# Tuning a minibinder against a GlxA family regulator

The starting design is a 73-residue helical minibinder with a loop running on from helix 4, and the model cannot settle on how it sits against its target. That target is a GlxA family transcriptional regulator with an amidase domain, from Nonomuraea, though the sequence here may cover only one domain. Nothing was tested at the bench: all structures and effects on binding are predictions.

Target sequence: MAAVAMDGVSAFAPGGGDSSLTGVIDWLLANLDRPVSIGELARRALMSERTFNRRFKAVTGTTPYSWLLTRRLERAAALLETTEPSVEKVARRVGYNTVAVFRQQFTKRHGIGPRAYRMKFRQE

Starting binder: MSEEEIEKLVRKVMRSDDGPKIRKLLDERSESGAKEIYRLLRKYLSSKQAAVVLEYLLIENDIPIFTNFPFEE

The two are predicted to dock like this:
Amino acid sequence: MAAVAMDGVSAFAPGGGDSSLTGVIDWLLANLDRPVSIGELARRALMSERTFNRRFKAVTGTTPYSWLLTRRLERAAALLETTEPSVEKVARRVGYNTVAVFRQQFTKRHGIGPRAYRMKFRQE
Amino acid sequence: MSEEEIEKLVRKVMRSDDGPKIRKLLDERSESGAKEIYRLLRKYLSSKQAAVVLEYLLIENDIPIFTNFPFEE
């Protein structure tokens, strides 16, 4: 990985905003359980909050928060399929503060509750 | 706490004299607004209930979840 050098030509091609945004998206995927704010994400992308929100939506089709919530619920589904921890522990691991809200949001997205989901994909 | 219980608490608070103010604060979509909502919820709800209701309201309105004060306790 010797791509540290000055490559002013590449900065010219992708548009700096898109490269910075991709880095934030990668960081979010690696840090789904961490508290974040729009201001923090915009700073990481070297943008104002207004510019960040606009570009994020242009690239992903949705808002940063809605995107994050979707990714957290997908991670939760994977954990329910492949691990033993309780629904409450899964909820905390993916960044929910209360299990009651996690349950409600999971059901809204997946059509069934997290316990039922685990049972469906583990055996039944 | 069941989803039914959460919705009951939300109705209780939103029907209160502070309901309109909470609605306005939700529209601000800010961390400071979320802190103020928590403070108002505590007039009607225990700390645990207020944390649940706040998180519910933020999610239902597509407002970023803030895991610091007030509901980190």

Each variant is made from, and compared with, the best design so far, which I call the working design. Changes are always in the binder.

## Helix 4, helix 1 and the trailing loop

E60Y swaps a helix 4 glutamate, which has no assignable target partner, for an aromatic ring. The predicted effect on affinity is detrimental. The variant has no reliable placement either, so contacts can't explain the loss, and the start remains the working design.

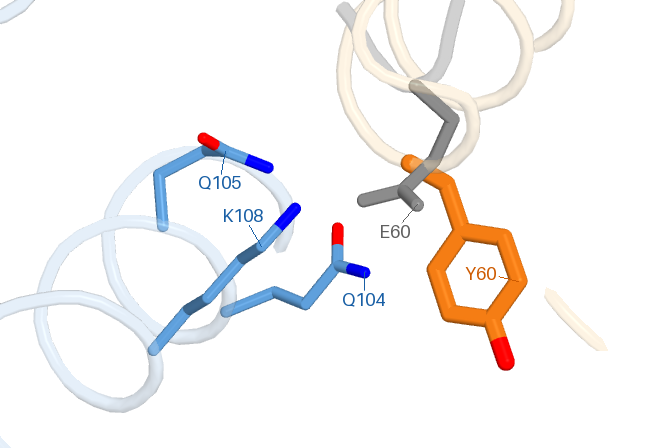
E60Y with target Q104, Q105 and K108, with the old side chain in gray, the new one in orange and target residues in blue. Dashes in these pictures mark polar contacts in a single prediction; some don't hold up in repeat predictions, and the text doesn't count them.

E60Q turns the same glutamate into a neutral amide of similar shape. Modelled binding deteriorates versus the working design. The docking stays uncertain, but since both uncharged replacements lose ground, I suspect the negative charge is useful.

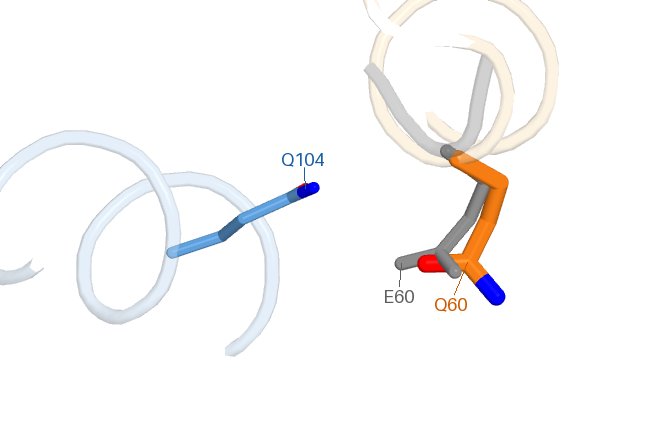
E60Q with target Q104, the old binder overlaid on the new pose.

E3L puts leucine in place of a helix 1 glutamate with no established contacts. If I had to sum up the prediction in a word, it'd be worse. There is still no dependable interface to supply a reason.

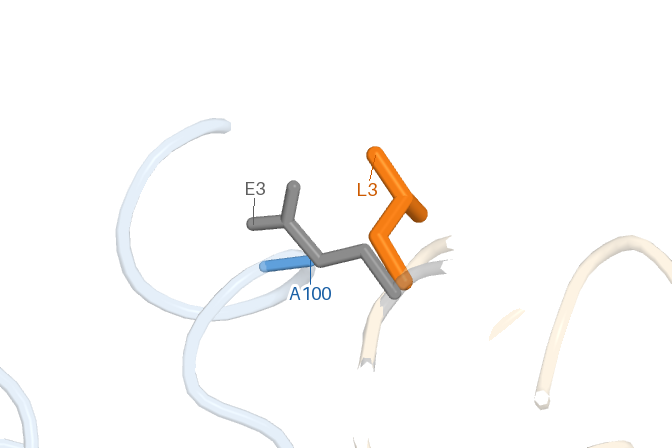
E3L with target A100, the old binder overlaid on the new pose.

Y56E replaces a helix 4 tyrosine, partners unknown, with an acid. The expected effect on affinity is unfavorable. Losing the broad aromatic surface may matter, but the binder's position remains too uncertain to tell.

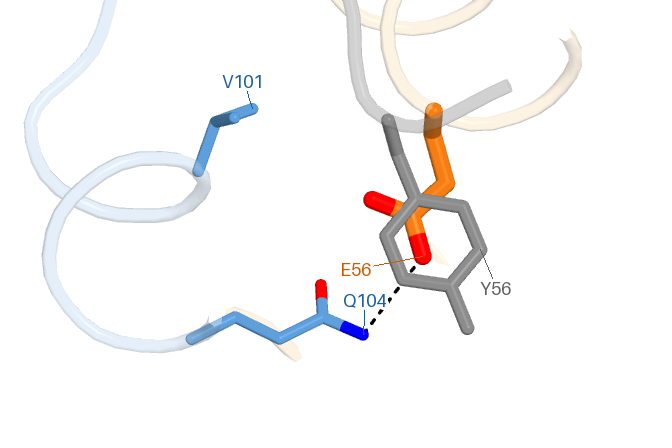
Y56E with target V101 and Q104.

P64E exchanges a loop proline, also without defined contacts, for a flexible, charged residue. Computed binding falls below that of the working design. The complex stays unresolved, so I can't separate the effect of charge from that of a looser backbone.

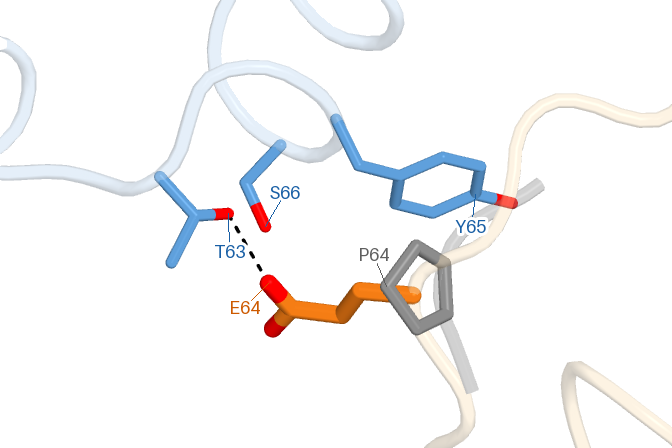
P64E with target T63, Y65 and S66, the old binder overlaid on the new pose.

I63S makes the neighboring loop isoleucine, whose partners are equally unclear, small and polar. In a word, the prediction is neutral. No clear binding arrangement emerges, and the change isn't carried forward.

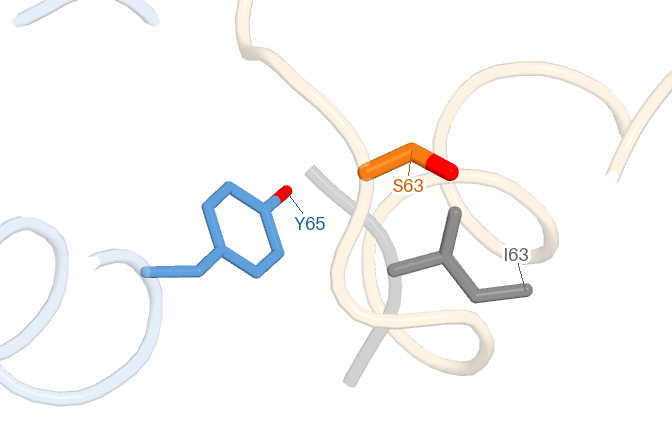
I63S with target Y65.

A51Y puts a large ring on helix 4 where alanine has no known target contact. The effect on predicted affinity is harmful. Crowding is conceivable, but there is no trustworthy complex to check it against.

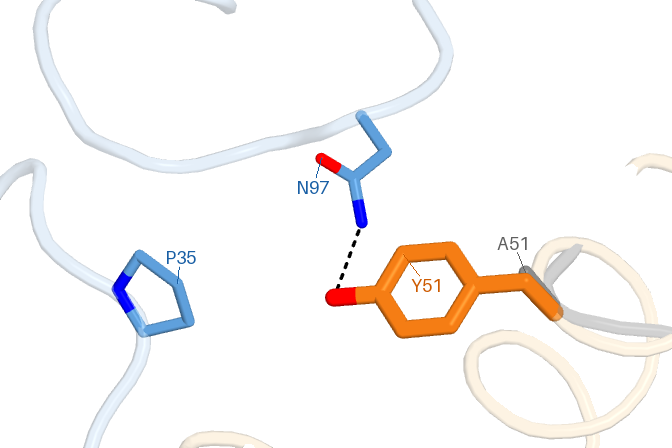
A51Y with target P35 and N97, the old binder overlaid on the new pose.

I59N trades a hydrophobic helix 4 residue, again with no assigned partners, for a polar amide. Binding is predicted to weaken relative to the working design. The placement remains doubtful, so a need for nonpolar surface here is only a guess.

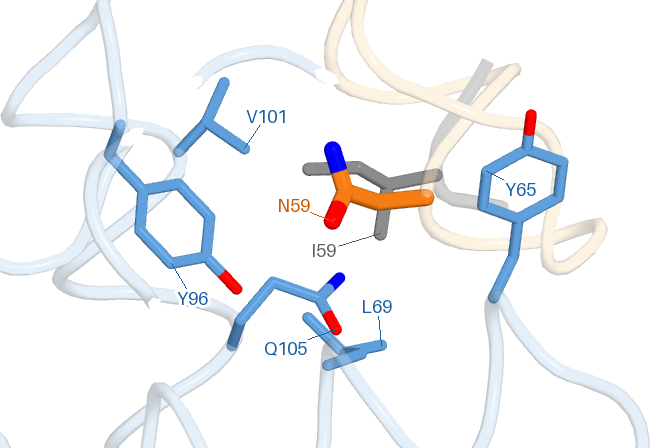
I59N with target Y65, L69, Y96, V101 and Q105.

E3S shortens the helix 1 glutamate, still without defined contacts, to serine. My short verdict on the prediction: far better. The binder now takes up a definite position, with its S3 just grazing target Q104, and this becomes the working design. So slight a contact hardly explains the gain. Leucine also removes the charge and does worse, so the benefit probably depends on serine being small or polar.

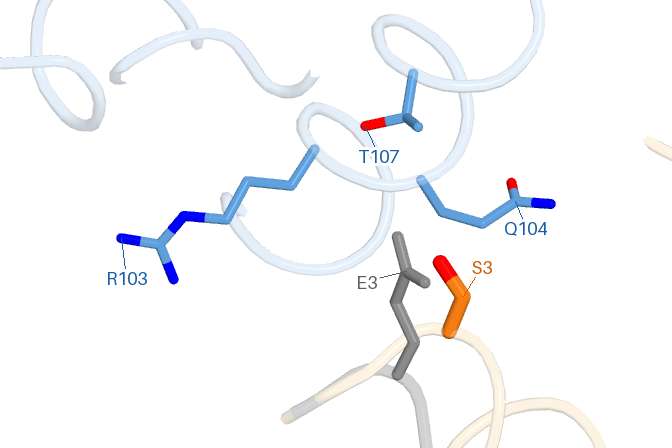
E3S with target R103, Q104 and T107.

## Helix 4 and the surface around target T98

E55M replaces a helix 4 glutamate that lies against target Y96, N97 and V101, hydrogen bonding to the backbone of N97 and T98 and to the T98 side chain. The predicted effect on affinity is severely detrimental. The binder loses its defined position altogether. A carboxylate is well suited to accepting hydrogen bonds from backbone amides and a hydroxyl where a loop leads into a helix, and methionine likely can't replace that anchor.

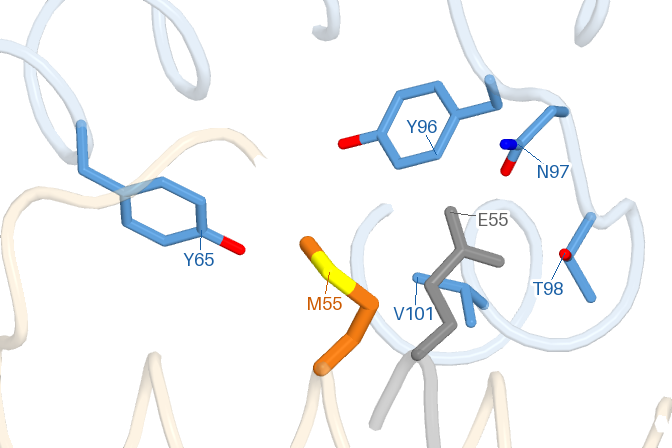
E55M with target Y65, Y96, N97, T98 and V101.

V52T substitutes a hydroxyl for one methyl of a helix 4 valine that rests on target T98 and A100. Modelled binding declines against the working design. The threonine only skims target T98, A100 and V101. In the binder's loop, T67 gains a backbone hydrogen bond to target N97, while F69 loses its contact with that residue. Valine and threonine are nearly the same shape, so I infer that this spot prefers a nonpolar side chain.

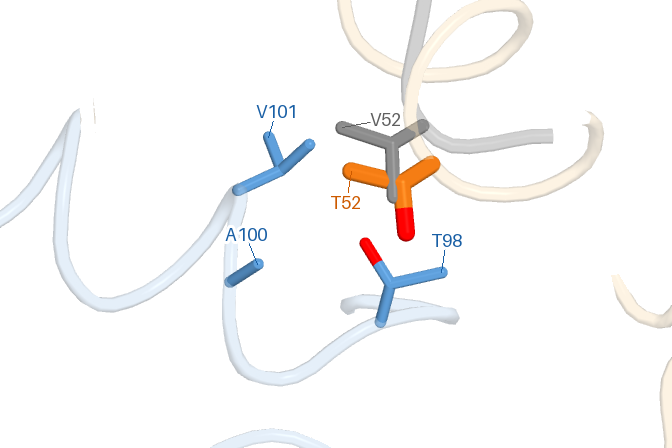
V52T with target T98, A100 and V101.

## The trailing loop and the N-terminus

P64M puts methionine in place of the loop proline, which now sits against target I38. Summed up briefly, the prediction is much better. Binder M64 reaches target V36, S37, I38, L41, P64 and Y65, and its backbone hydrogen bonds to that of I38. Binder F66 also picks up target S37.

Two things plausibly contribute: a long, flexible side chain fits this largely hydrophobic patch, and replacing proline supplies a backbone NH. Glutamate offers that NH too and fares poorly, albeit before E3S, so the side chain probably matters. The working design is now E3S+P64M.

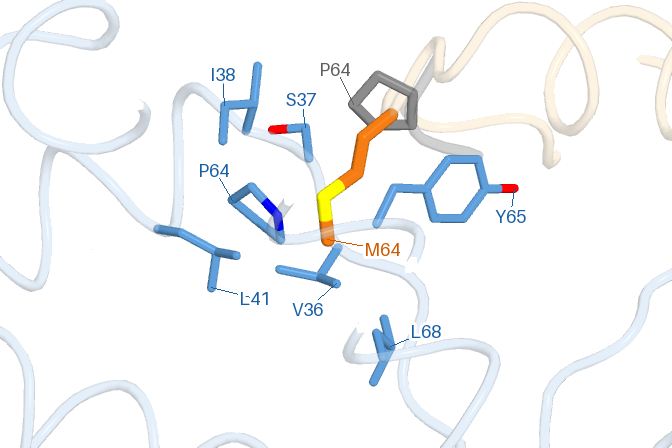
P64M with target V36, S37, I38, L41, P64, Y65 and L68.

M1S changes the binder's first residue, which only brushes target A100. The expected effect on affinity is beneficial. Serine makes no lasting target contact, but binder I6 now settles against target V101 and Q104, and binder E60 forms a salt bridge with target K108. The gain looks indirect, perhaps because a smaller terminus lets the helices seat more closely. That bridge also fits the earlier preference for an acid at 60. The working design becomes M1S+E3S+P64M.

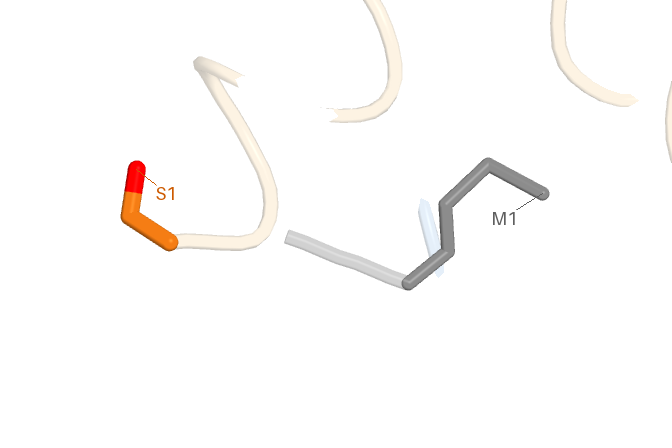
M1S with the old binder overlaid on the new pose and no target residue near enough to draw.

F66M swaps a loop phenylalanine lying along target P35, V36 and S37 for a flexible hydrophobic chain. Predicted binding holds steady versus the working design. Methionine keeps P35 and V36 but gives up S37, suggesting that the ring isn't essential for covering this stretch. F66 stays.

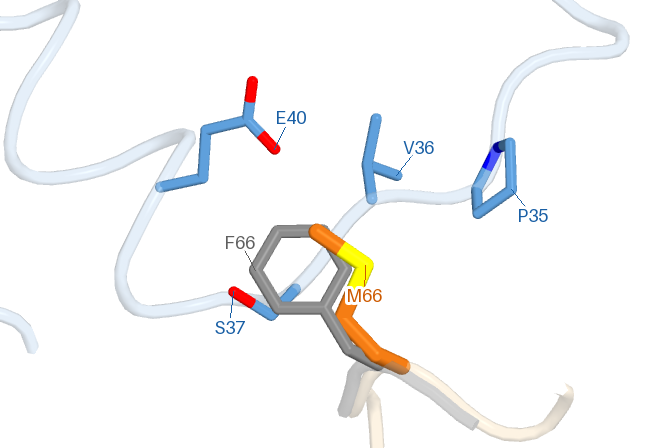
F66M with target P35, V36, S37 and E40.

## Helix 4 and the loop beyond it

I63F enlarges a loop residue that has only glancing contact with target Y65. My one word for this prediction would be worse. The ring engages Y65 just as lightly. Although binder E55 gains contact with target Y96, binder M64 loses target S37 and its backbone hydrogen bond with I38. The added bulk probably pulls the neighboring methionine out of position.

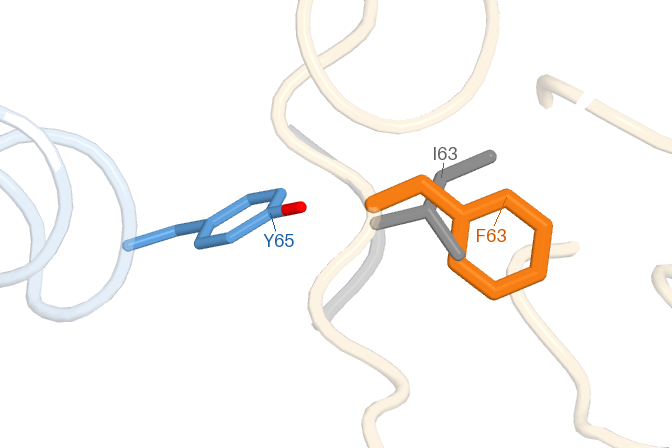
I63F with target Y65.

L58R introduces a long, positive side chain on helix 4, where leucine just reaches target Y65. The computed effect on affinity is negative. Arginine makes only faint contact with target Y65 and N97, while binder E55 gains target Y96. These contacts don't explain the drop, though bringing a charge to the interface without a partner may be costly.

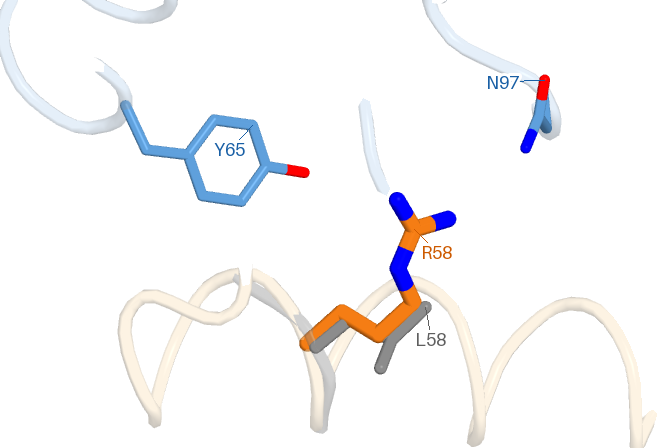
L58R with target Y65 and N97.

F66L puts leucine where the loop phenylalanine meets target P35, V36 and S37. Modelled binding stays about level with the working design. Leucine keeps the same partners. Together with the methionine result, this suggests that a fairly large hydrophobic side chain is enough. The working design keeps F66.

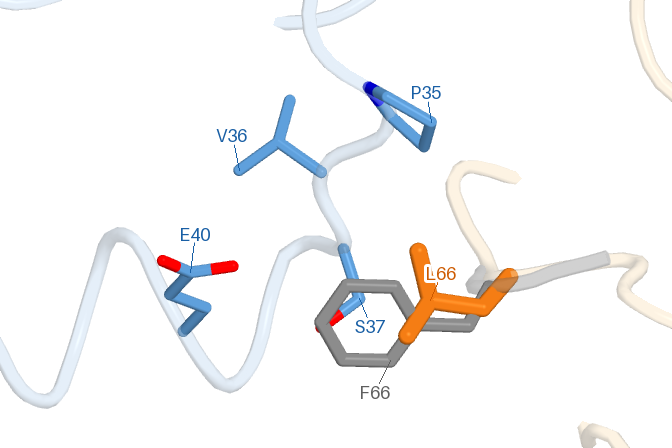
F66L with target P35, V36, S37 and E40.

Y56I replaces the helix 4 tyrosine, which leans on target Q104, with a shorter, branched residue. Put briefly, the prediction is far worse. Isoleucine contacts target V101 instead, and losses spread: binder I6 comes off V101, binder V52 comes off target A100, and binder E55 loses its hydrogen bond to the target N97 backbone. With glutamate also unfavorable here, I infer that the tyrosine helps hold helix 4 in a position that suits its neighbors.

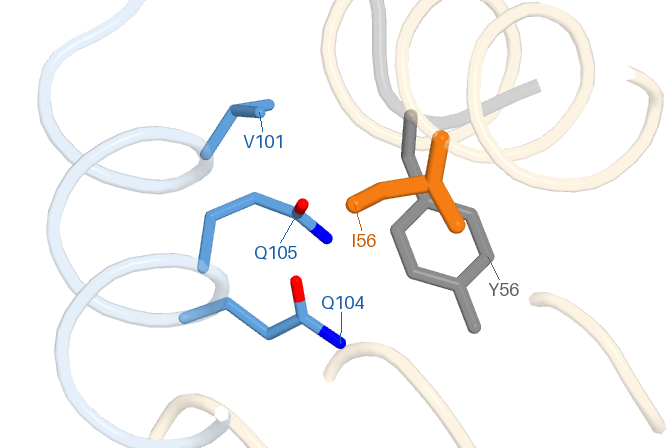
Y56I with target V101, Q104 and Q105.

## The interface as a whole

The best design overall is M1S+E3S+P64M. It is predicted to bind far better than the start and has a well-defined modelled interface.

Final binder: SSSEEIEKLVRKVMRSDDGPKIRKLLDERSESGAKEIYRLLRKYLSSKQAAVVLEYLLIENDIMIFTNFPFEE

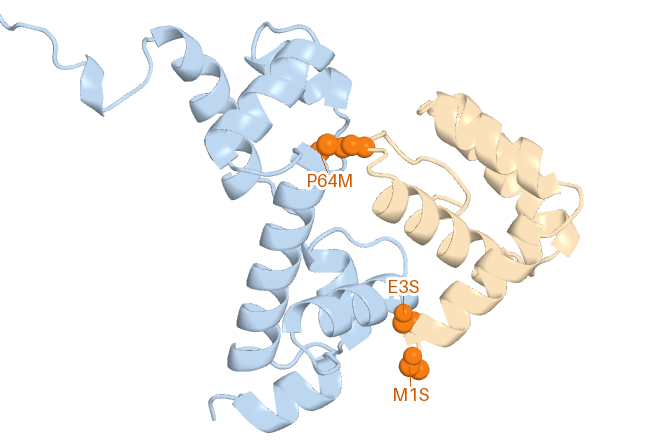
The final complex, with the target in pale blue, the binder in pale orange and the side chains of M1S+E3S+P64M as orange spheres.

On helix 4, the predictions favor acids at binder positions 55 and 60, the first hydrogen bonding to target N97 and T98 and the second pairing with target K108. Around them, they favor nonpolar V52 against target T98 and A100, aromatic Y56 against target Q104, and hydrophobic I59 against target Y65, L69 and Q105. From helix 1, binder I6 adds contact with target A100, V101 and Q104, though no variant tests it.

In the loop, they favor methionine at 64, with its side chain on the hydrophobic patch around target I38 and its backbone paired with that residue. Position 66 accepts phenylalanine, leucine or methionine over target P35 and V36. Binder D62 hydrogen bonds to target T63, while binder T67 hydrogen bonds to target N97 and binder F71 rests against it, all likewise untested.

Near the binder's N-terminus, the predictions prefer small, polar serines at 1 and 3, even with little direct contact. They argue against neutralizing 55 or 60, making 52 or 59 polar, giving up the ring at 56, adding aromatic bulk at 51 or 63, and placing leucine at 3, arginine at 58 or glutamate at 64.